# Editing a minibinder against an SRPBCC family protein

The target was an SRPBCC family protein from Streptosporangiaceae, possibly a single domain of it.

Target sequence: MGTGVETLTVTVDAQASPERVFAVLTDWPRHHEWMLLTRAWVVEGDGHSRGSRLAATTGIGPLSFLDTMDVTGWRPPDEVEVRHTGRVVRGTGRFQVLPRPGGGSRILWEEHLHLPFGVAGRIGWRVAGPLSAVFLRLSLRRLAALALRAP

Starting binder sequence: EKLLKLLKKEEKEEILVFIAKMFVFGIELLKDLLSDEDNDDEIKEDIVEVVKALIILYKMAKEFFEEMEESEEDEEEEQ

All structures and changes in binding described here were computed, and none was checked by experiment.

## 1. Asp32Trp + Val50Phe

In the starting binder, the initial reference, Asp32 on helix 1 touched target Leu138 and formed a salt bridge with Arg142. Val50 on helix 2 lay against target Leu131 and Val134. The variant was predicted to bind far more weakly, and no reliable complex emerged. Lost charge pairing or crowding by either ring could have been responsible.

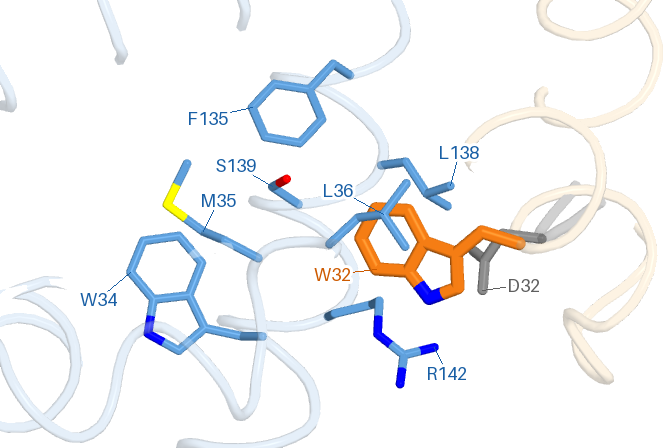
Asp32Trp near target Leu36, Leu138 and Arg142, with the old side chain gray, the new one orange and target residues blue. The close-ups each come from a single predicted structure, whose polar contacts are dashed; the text follows the consensus of the predictions, so the two can differ.

## 2. Phe18Val

The ring of Phe18, on binder helix 1, nestled against target Phe65, Val88 and Phe117. Valine was predicted to be very harmful, leaving the binder's placement uncertain. Its short side chain probably could not fill this largely aromatic patch.

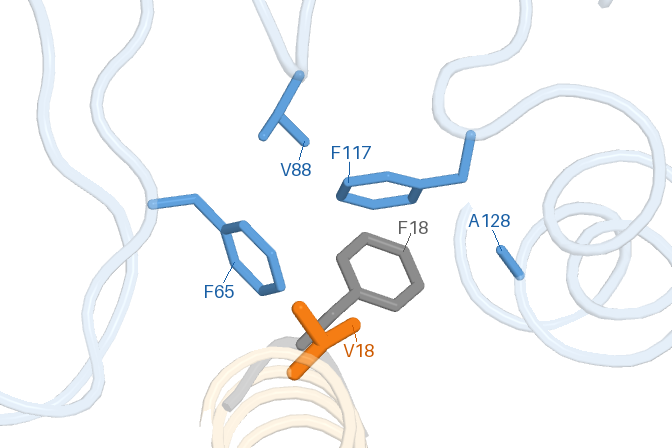
Phe18Val with target Phe65, Val88 and Phe117.

## 3. Leu33Tyr

Leu33 on binder helix 1 only grazed target Val134 and Arg141. With tyrosine there, the design ranked far lower and had no dependable binding mode. Such light contacts did not explain the loss, though the ring may have disturbed the binder's own packing.

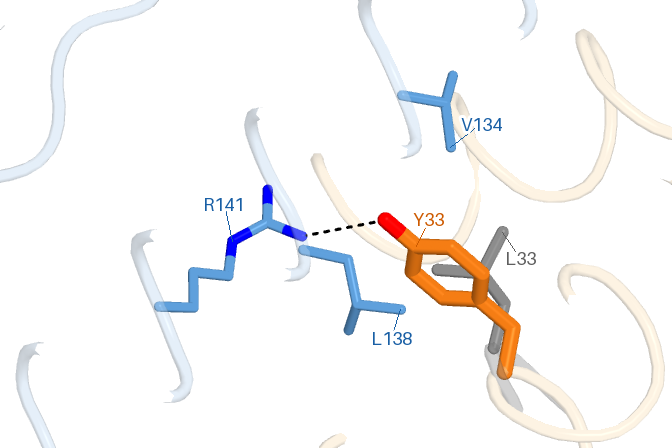
Leu33Tyr beside target Val134, Leu138 and Arg141.

## 4. Val50Ile

This edit added one carbon to the binder side chain resting on target Leu131 and Val134. The variant was a much poorer predicted binder and could not be docked convincingly. Since isoleucine keeps valine's hydrophobicity and branching, the likely problem was a lack of room.

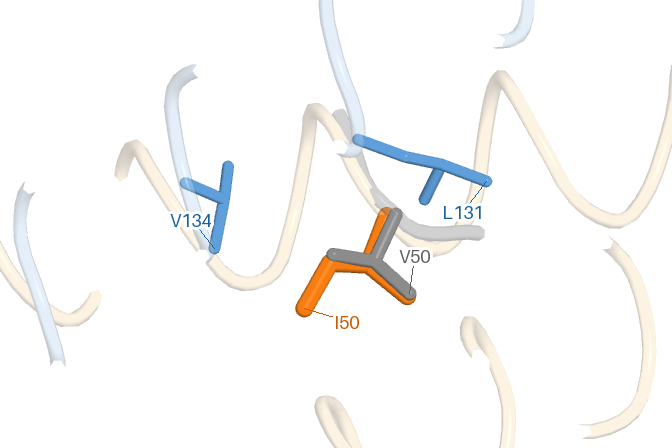
Val50Ile facing target Leu131 and Val134.

## 5. Ile56Leu

Ile56 on binder helix 2 touched target Val127. The leucine variant was predicted to bind more tightly and became the reference. Leu56 kept Val127 and also reached Arg126, while binder Met60 picked up target Ile123. Moving the branch away from the backbone probably suited both the helix and the reach to Arg126.

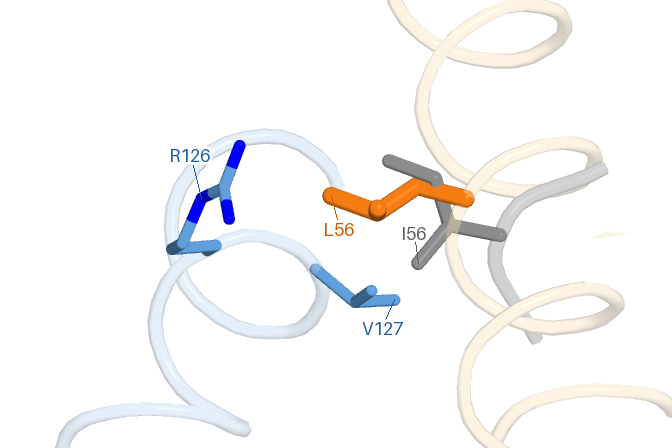
Ile56Leu with target Arg126 and Val127.

## 6. Leu29Arg + Ile43Leu

Leu29 on binder helix 1 sat among target Leu36, Leu131 and Phe135, while Ile43 on helix 2 brushed Arg141. The pair was predicted to be severely damaging, and no trustworthy complex was found. A long, charged side chain in a hydrophobic pocket was a plausible cause, but the edits were not separated.

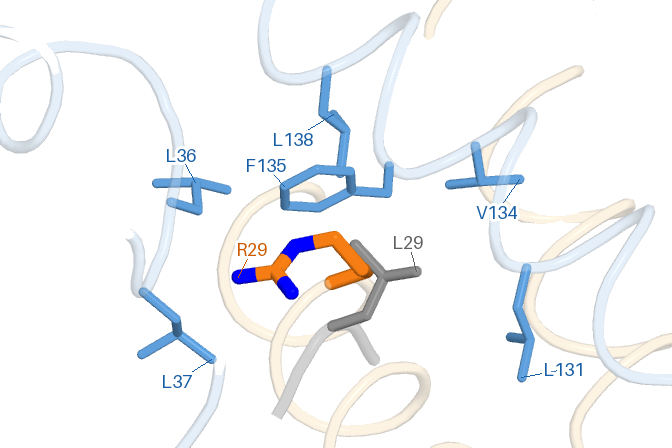
Leu29Arg among target Leu36, Leu131 and Phe135.

## 7. Phe18Tyr + Leu33Gln

Binder Phe18 contacted target Phe65, Val88 and Phe117, and Leu33 lightly touched Val134. This variant ranked lower than the reference. Tyr18 retained the ring's partners, and Gln33 skimmed Val134, Leu138 and Arg141. The contacts gave no clear cause, although either new polar group might have been uncomfortable in nonpolar surroundings.

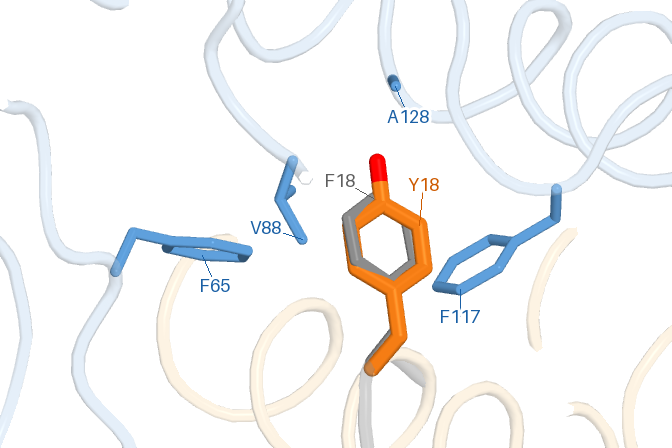
Phe18Tyr with target Phe65, Val88 and Phe117.

## 8. Val50Trp

Tryptophan replaced the binder valine that lay against target Leu131 and Val134. Predicted binding was far weaker, with no credible bound arrangement. Together with the isoleucine result, this suggested a snug site that could not take a larger side chain.

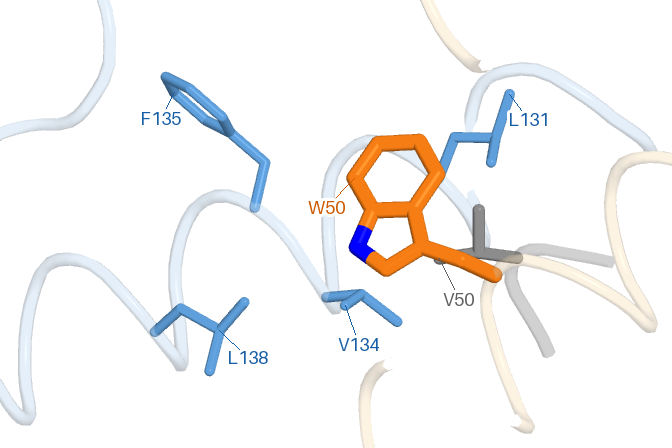
Val50Trp near target Leu131, Val134, Phe135 and Leu138.

## 9. Ile43Gly

Binder Ile43 made only marginal contact with target Arg141. Removing its side chain was predicted to be very harmful. Gly43 had no persistent target partner, but so small a lost contact hardly accounted for the result. More likely, glycine loosened helix 2 or its packing within the binder.

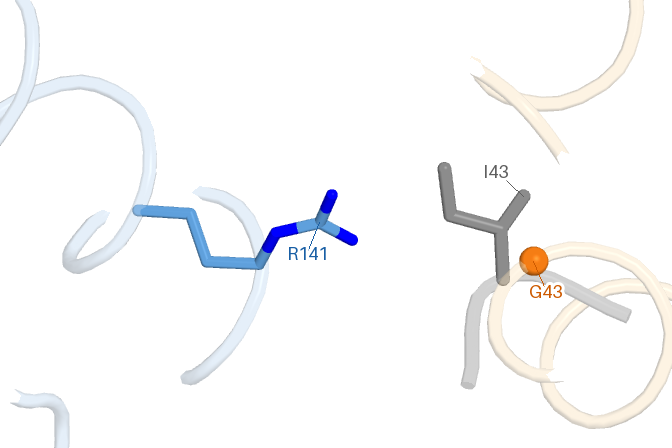
Ile43Gly beside target Arg141.

## 10. Glu42Val + Ile43Phe

On binder helix 2, Glu42 formed salt bridges with target Arg137 and Arg141, and Ile43 grazed Arg141. The edits were predicted to be tolerated, and the reference was kept. Val42 touched Arg141 and hydrogen-bonded to Arg137 through its own backbone, while Phe43 lay against Leu138 and Arg141. The added packing may have offset the lost charge pairs.

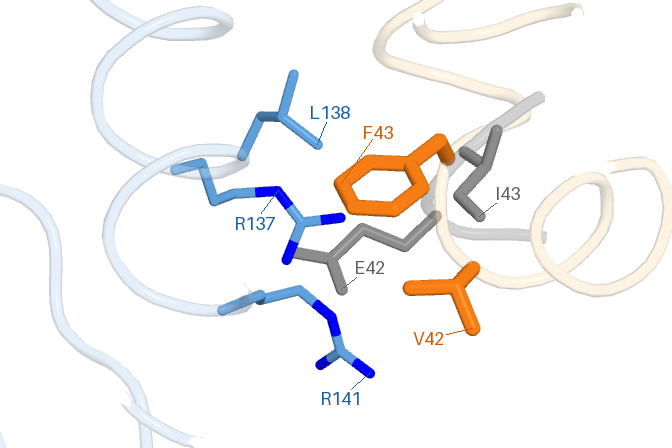
Glu42Val + Ile43Phe with target Arg137, Leu138 and Arg141.

## 11. Leu29Trp

Binder Leu29 occupied the pocket lined by target Leu36, Leu131 and Phe135. Tryptophan made the design a far poorer predicted binder, without a well-defined position on the target. Hydrophobicity alone was apparently not enough: like arginine earlier, the indole may have been too large.

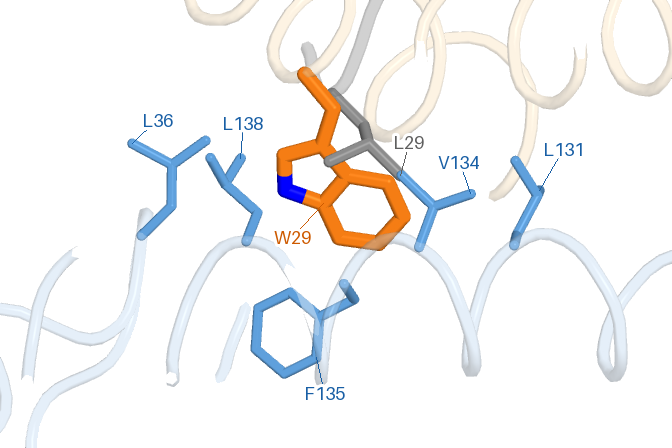
Leu29Trp among target Leu36, Leu131 and Phe135.

## 12. Ile15Tyr + Leu57Asn

Ile15 on binder helix 1 touched target Phe117, and Leu57 on helix 2 touched Val127. The combination was predicted to be advantageous and became the reference. Tyr15 kept Phe117, reached Ala120 and hydrogen-bonded to that residue's backbone, while Asn57 stayed on Val127.

Near the binder's N-terminus, Leu6 gained target Val119 and Leu7 gained Phe117 and Ala120, although Met60 lost Ile123. Tyrosine offers both a packing surface and a hydroxyl, which may have anchored this region, but neither edit was tried alone.

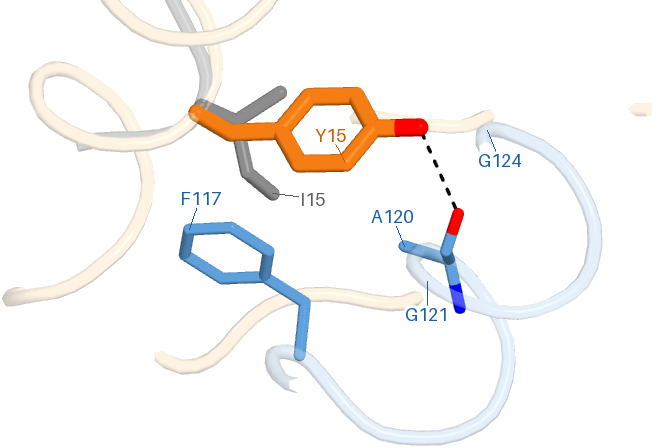
Ile15Tyr with target Phe117, Ala120 and Gly121.

## 13. Glu28Ala + Asp32Glu

On binder helix 1, Glu28 rested against target Leu37 and Ile60, while Asp32 touched Leu36 and paired with Arg142. The variant ranked about level with the reference and was not adopted. Glu32 preserved both interactions, Ala28 kept only Leu37, and binder Leu33 lost target Val134. Either acid seemed able to reach Arg142.

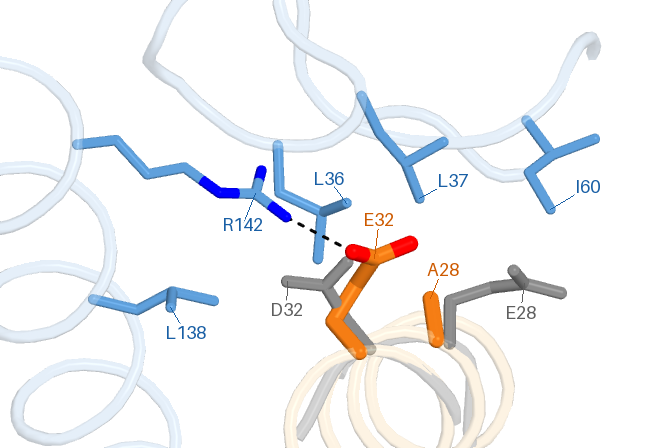
Glu28Ala + Asp32Glu near target Leu36, Leu37, Ile60 and Arg142.

## 14. Glu14Leu + Lys21Asp

On binder helix 1, Glu14 paired with target Arg87 and touched Phe117. Lys21 ran along the target strand at Leu63, Ser64 and Phe65, hydrogen-bonding to the Ser64 backbone. The edits were predicted to be harmless, though not helpful, and were set aside.

Leu14 kept only Phe117, Asp21 kept only Leu63, and binder Glu11 also lost Arg87. Binder Phe18 traded target Phe65 and Val88 for Gly124 and Ala128, and Met22 gained Val127. This shift toward the target's helix may have compensated for the losses.

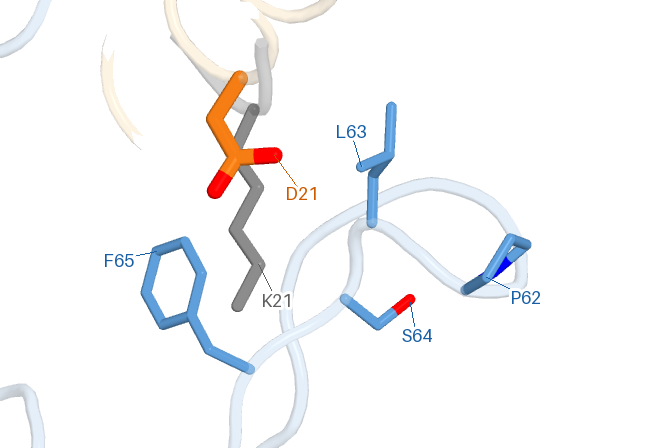
Lys21Asp beside target Leu63, Ser64 and Phe65.

## 15. Leu56Glu

Binder Leu56 lay against target Arg126 and Val127. Glutamate left predicted binding essentially unchanged, so leucine stayed. Glu56 kept both contacts and added a salt bridge to Arg126. Elsewhere, binder Met22 gained target Val127, Met60 gained Gly124, and Leu33 lost Val134. Charge pairing may have just balanced the cost of stripping water from the acid.

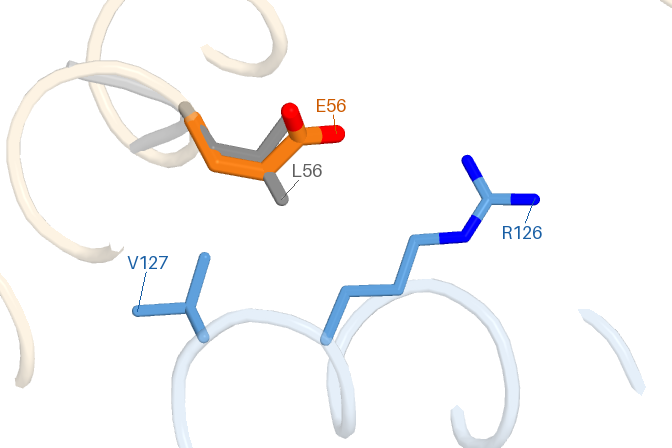
Leu56Glu with target Arg126 and Val127.

## 16. Met22Phe

Met22 on binder helix 1 contacted target Phe65, Ala128 and Leu131. Phenylalanine was predicted to be tolerated, without displacing the reference. The ring kept the same partners, suggesting room for either hydrophobic shape. Farther away, binder Glu11, Leu33 and Glu42 lost interactions with target Arg87, Val134 and Arg137, respectively.

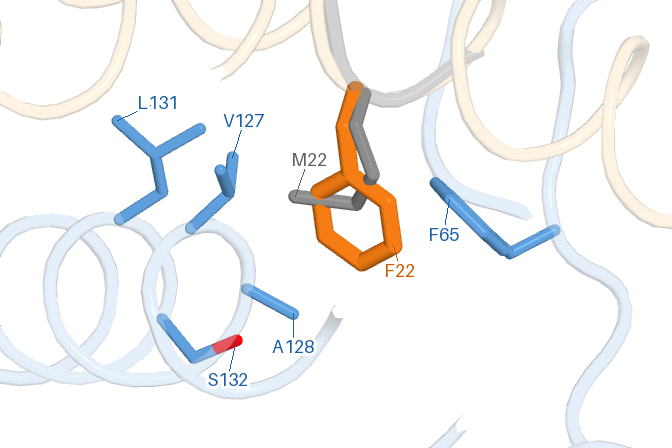
Met22Phe among target Phe65, Ala128 and Leu131.

## 17. Asp40Ala + Glu49Leu

Asp40, in the loop between the binder helices, paired with target Arg141, and Glu49 on helix 2 skimmed Pro130 and Val134. The variant ranked much like the reference and was not carried forward. Ala40 made no lasting contact, while Leu49 settled against Val134. Binder Asp46 took up a salt bridge with Arg141, though Glu42 lost its bridge to Arg137 and Leu33 lost Val134. Neighbouring acids seemed able to cover for one another.

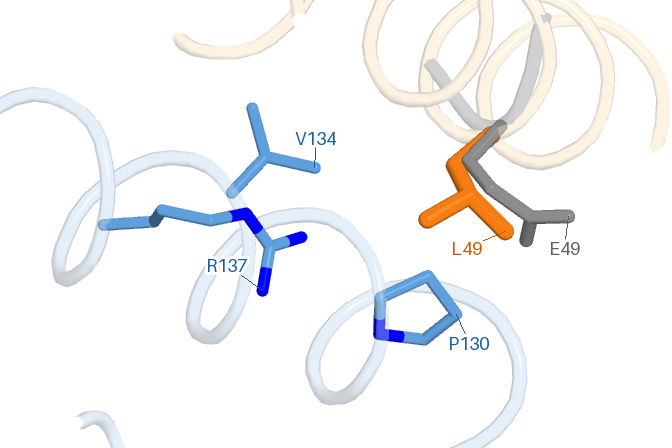
Glu49Leu near target Pro130, Val134 and Arg137.

## 18. Tyr15His + Gly26Ala

Binder Tyr15 touched target Phe117 and Ala120 and hydrogen-bonded to the Ala120 backbone. Gly26, also on helix 1, just reached Leu131. This variant was predicted to bind more weakly.

His15 kept only the packing against Ala120, and binder Leu6 and Leu7 lost their hold on the target. Ala26 pressed against Leu131, while binder Met22 and Met60 gained Val127 and Ile123, respectively. Histidine was perhaps too short to stand in for tyrosine, though crowding by Ala26 could also have contributed.

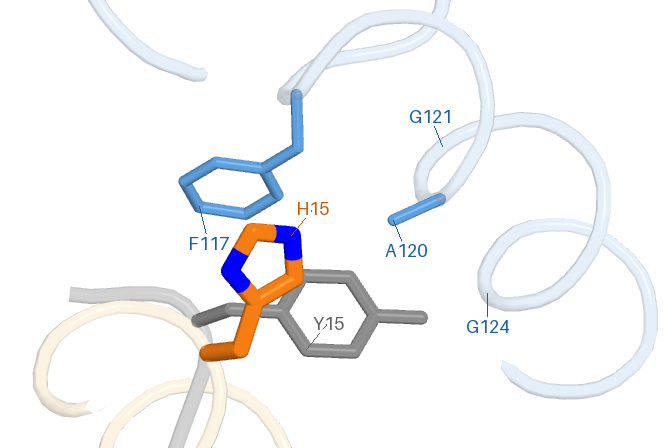
Tyr15His with target Phe117, Ala120 and Gly121.

## 19. Leu3Lys + Asp46Lys

Leu3, in the binder's N-terminal loop, touched target Ile123. Asp46 on helix 2 touched Val134 and paired with Arg137. The two lysines were predicted to be damaging.

Lys3 contacted Val119, Ala120 and Ile123, while Lys46 kept Val134 without the salt bridge. Binder Met60 gained target Ile123, Gly124 and Val127, whereas Glu11 lost Phe117 and Leu33 lost Val134. Repulsion between Lys46 and the target's arginines was a plausible cause, but it was not isolated.

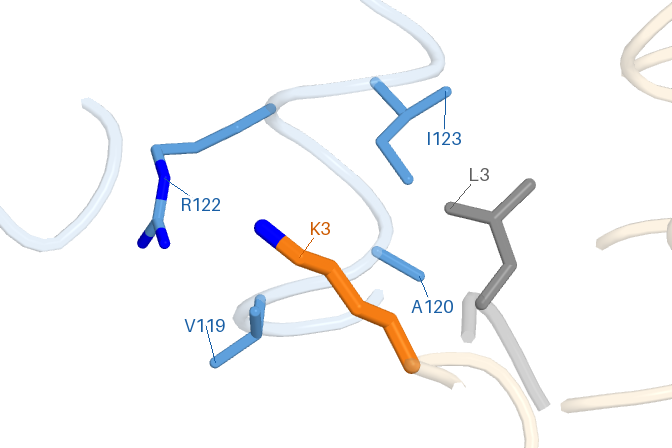
Leu3Lys near target Val119, Ala120 and Ile123, with the old binder overlaid on the new pose.

## What this target wants from a binder

The best design was variant 12, carrying Ile15Tyr + Ile56Leu + Leu57Asn. It ranked far higher than the starting binder, and its interface was modelled with confidence.

Final binder sequence: EKLLKLLKKEEKEEYLVFIAKMFVFGIELLKDLLSDEDNDDEIKEDIVEVVKALILNYKMAKEFFEEMEESEEDEEEEQ

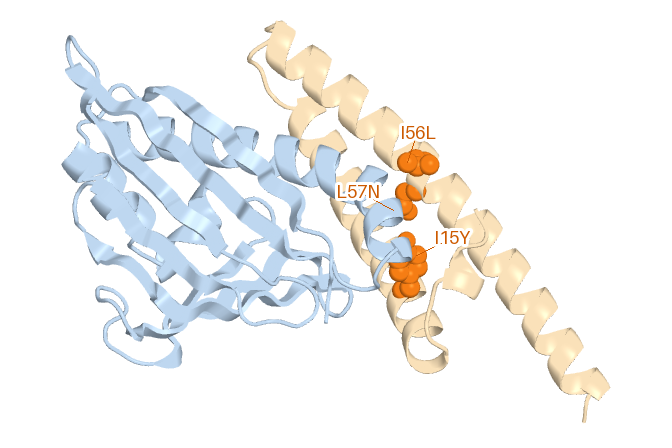
The final complex, with the target pale blue, the binder pale orange and side chains that differ from the start as orange spheres.

The predictions favored a closely fitted hydrophobic centre. That meant binder Phe18 against target Phe65, Val88 and Phe117, Leu29 against Leu36, Leu131 and Phe135, and a small Val50 against Leu131 and Val134. Position 22 accepted methionine or phenylalanine. Binder Phe25, against target Thr58, Leu131 and Phe135, also belonged to this centre but was never edited.

At the edges, they favored binder Tyr15, in combination with Asn57, reaching target Phe117 and the Ala120 backbone. Position 56 preferred leucine or glutamate, which both reached target Arg126. Acids at binder positions 32, 38, 40, 42 and 46 complemented target Arg137, Arg141 and Arg142, although some salt bridges appeared replaceable.

The predictions argued against shrinking binder Phe18, enlarging Leu29 or Val50, and placing tyrosine at 33 or glycine at 43. On the weaker evidence of paired edits, they also disfavored histidine at 15 and positive charge at 29 or 46.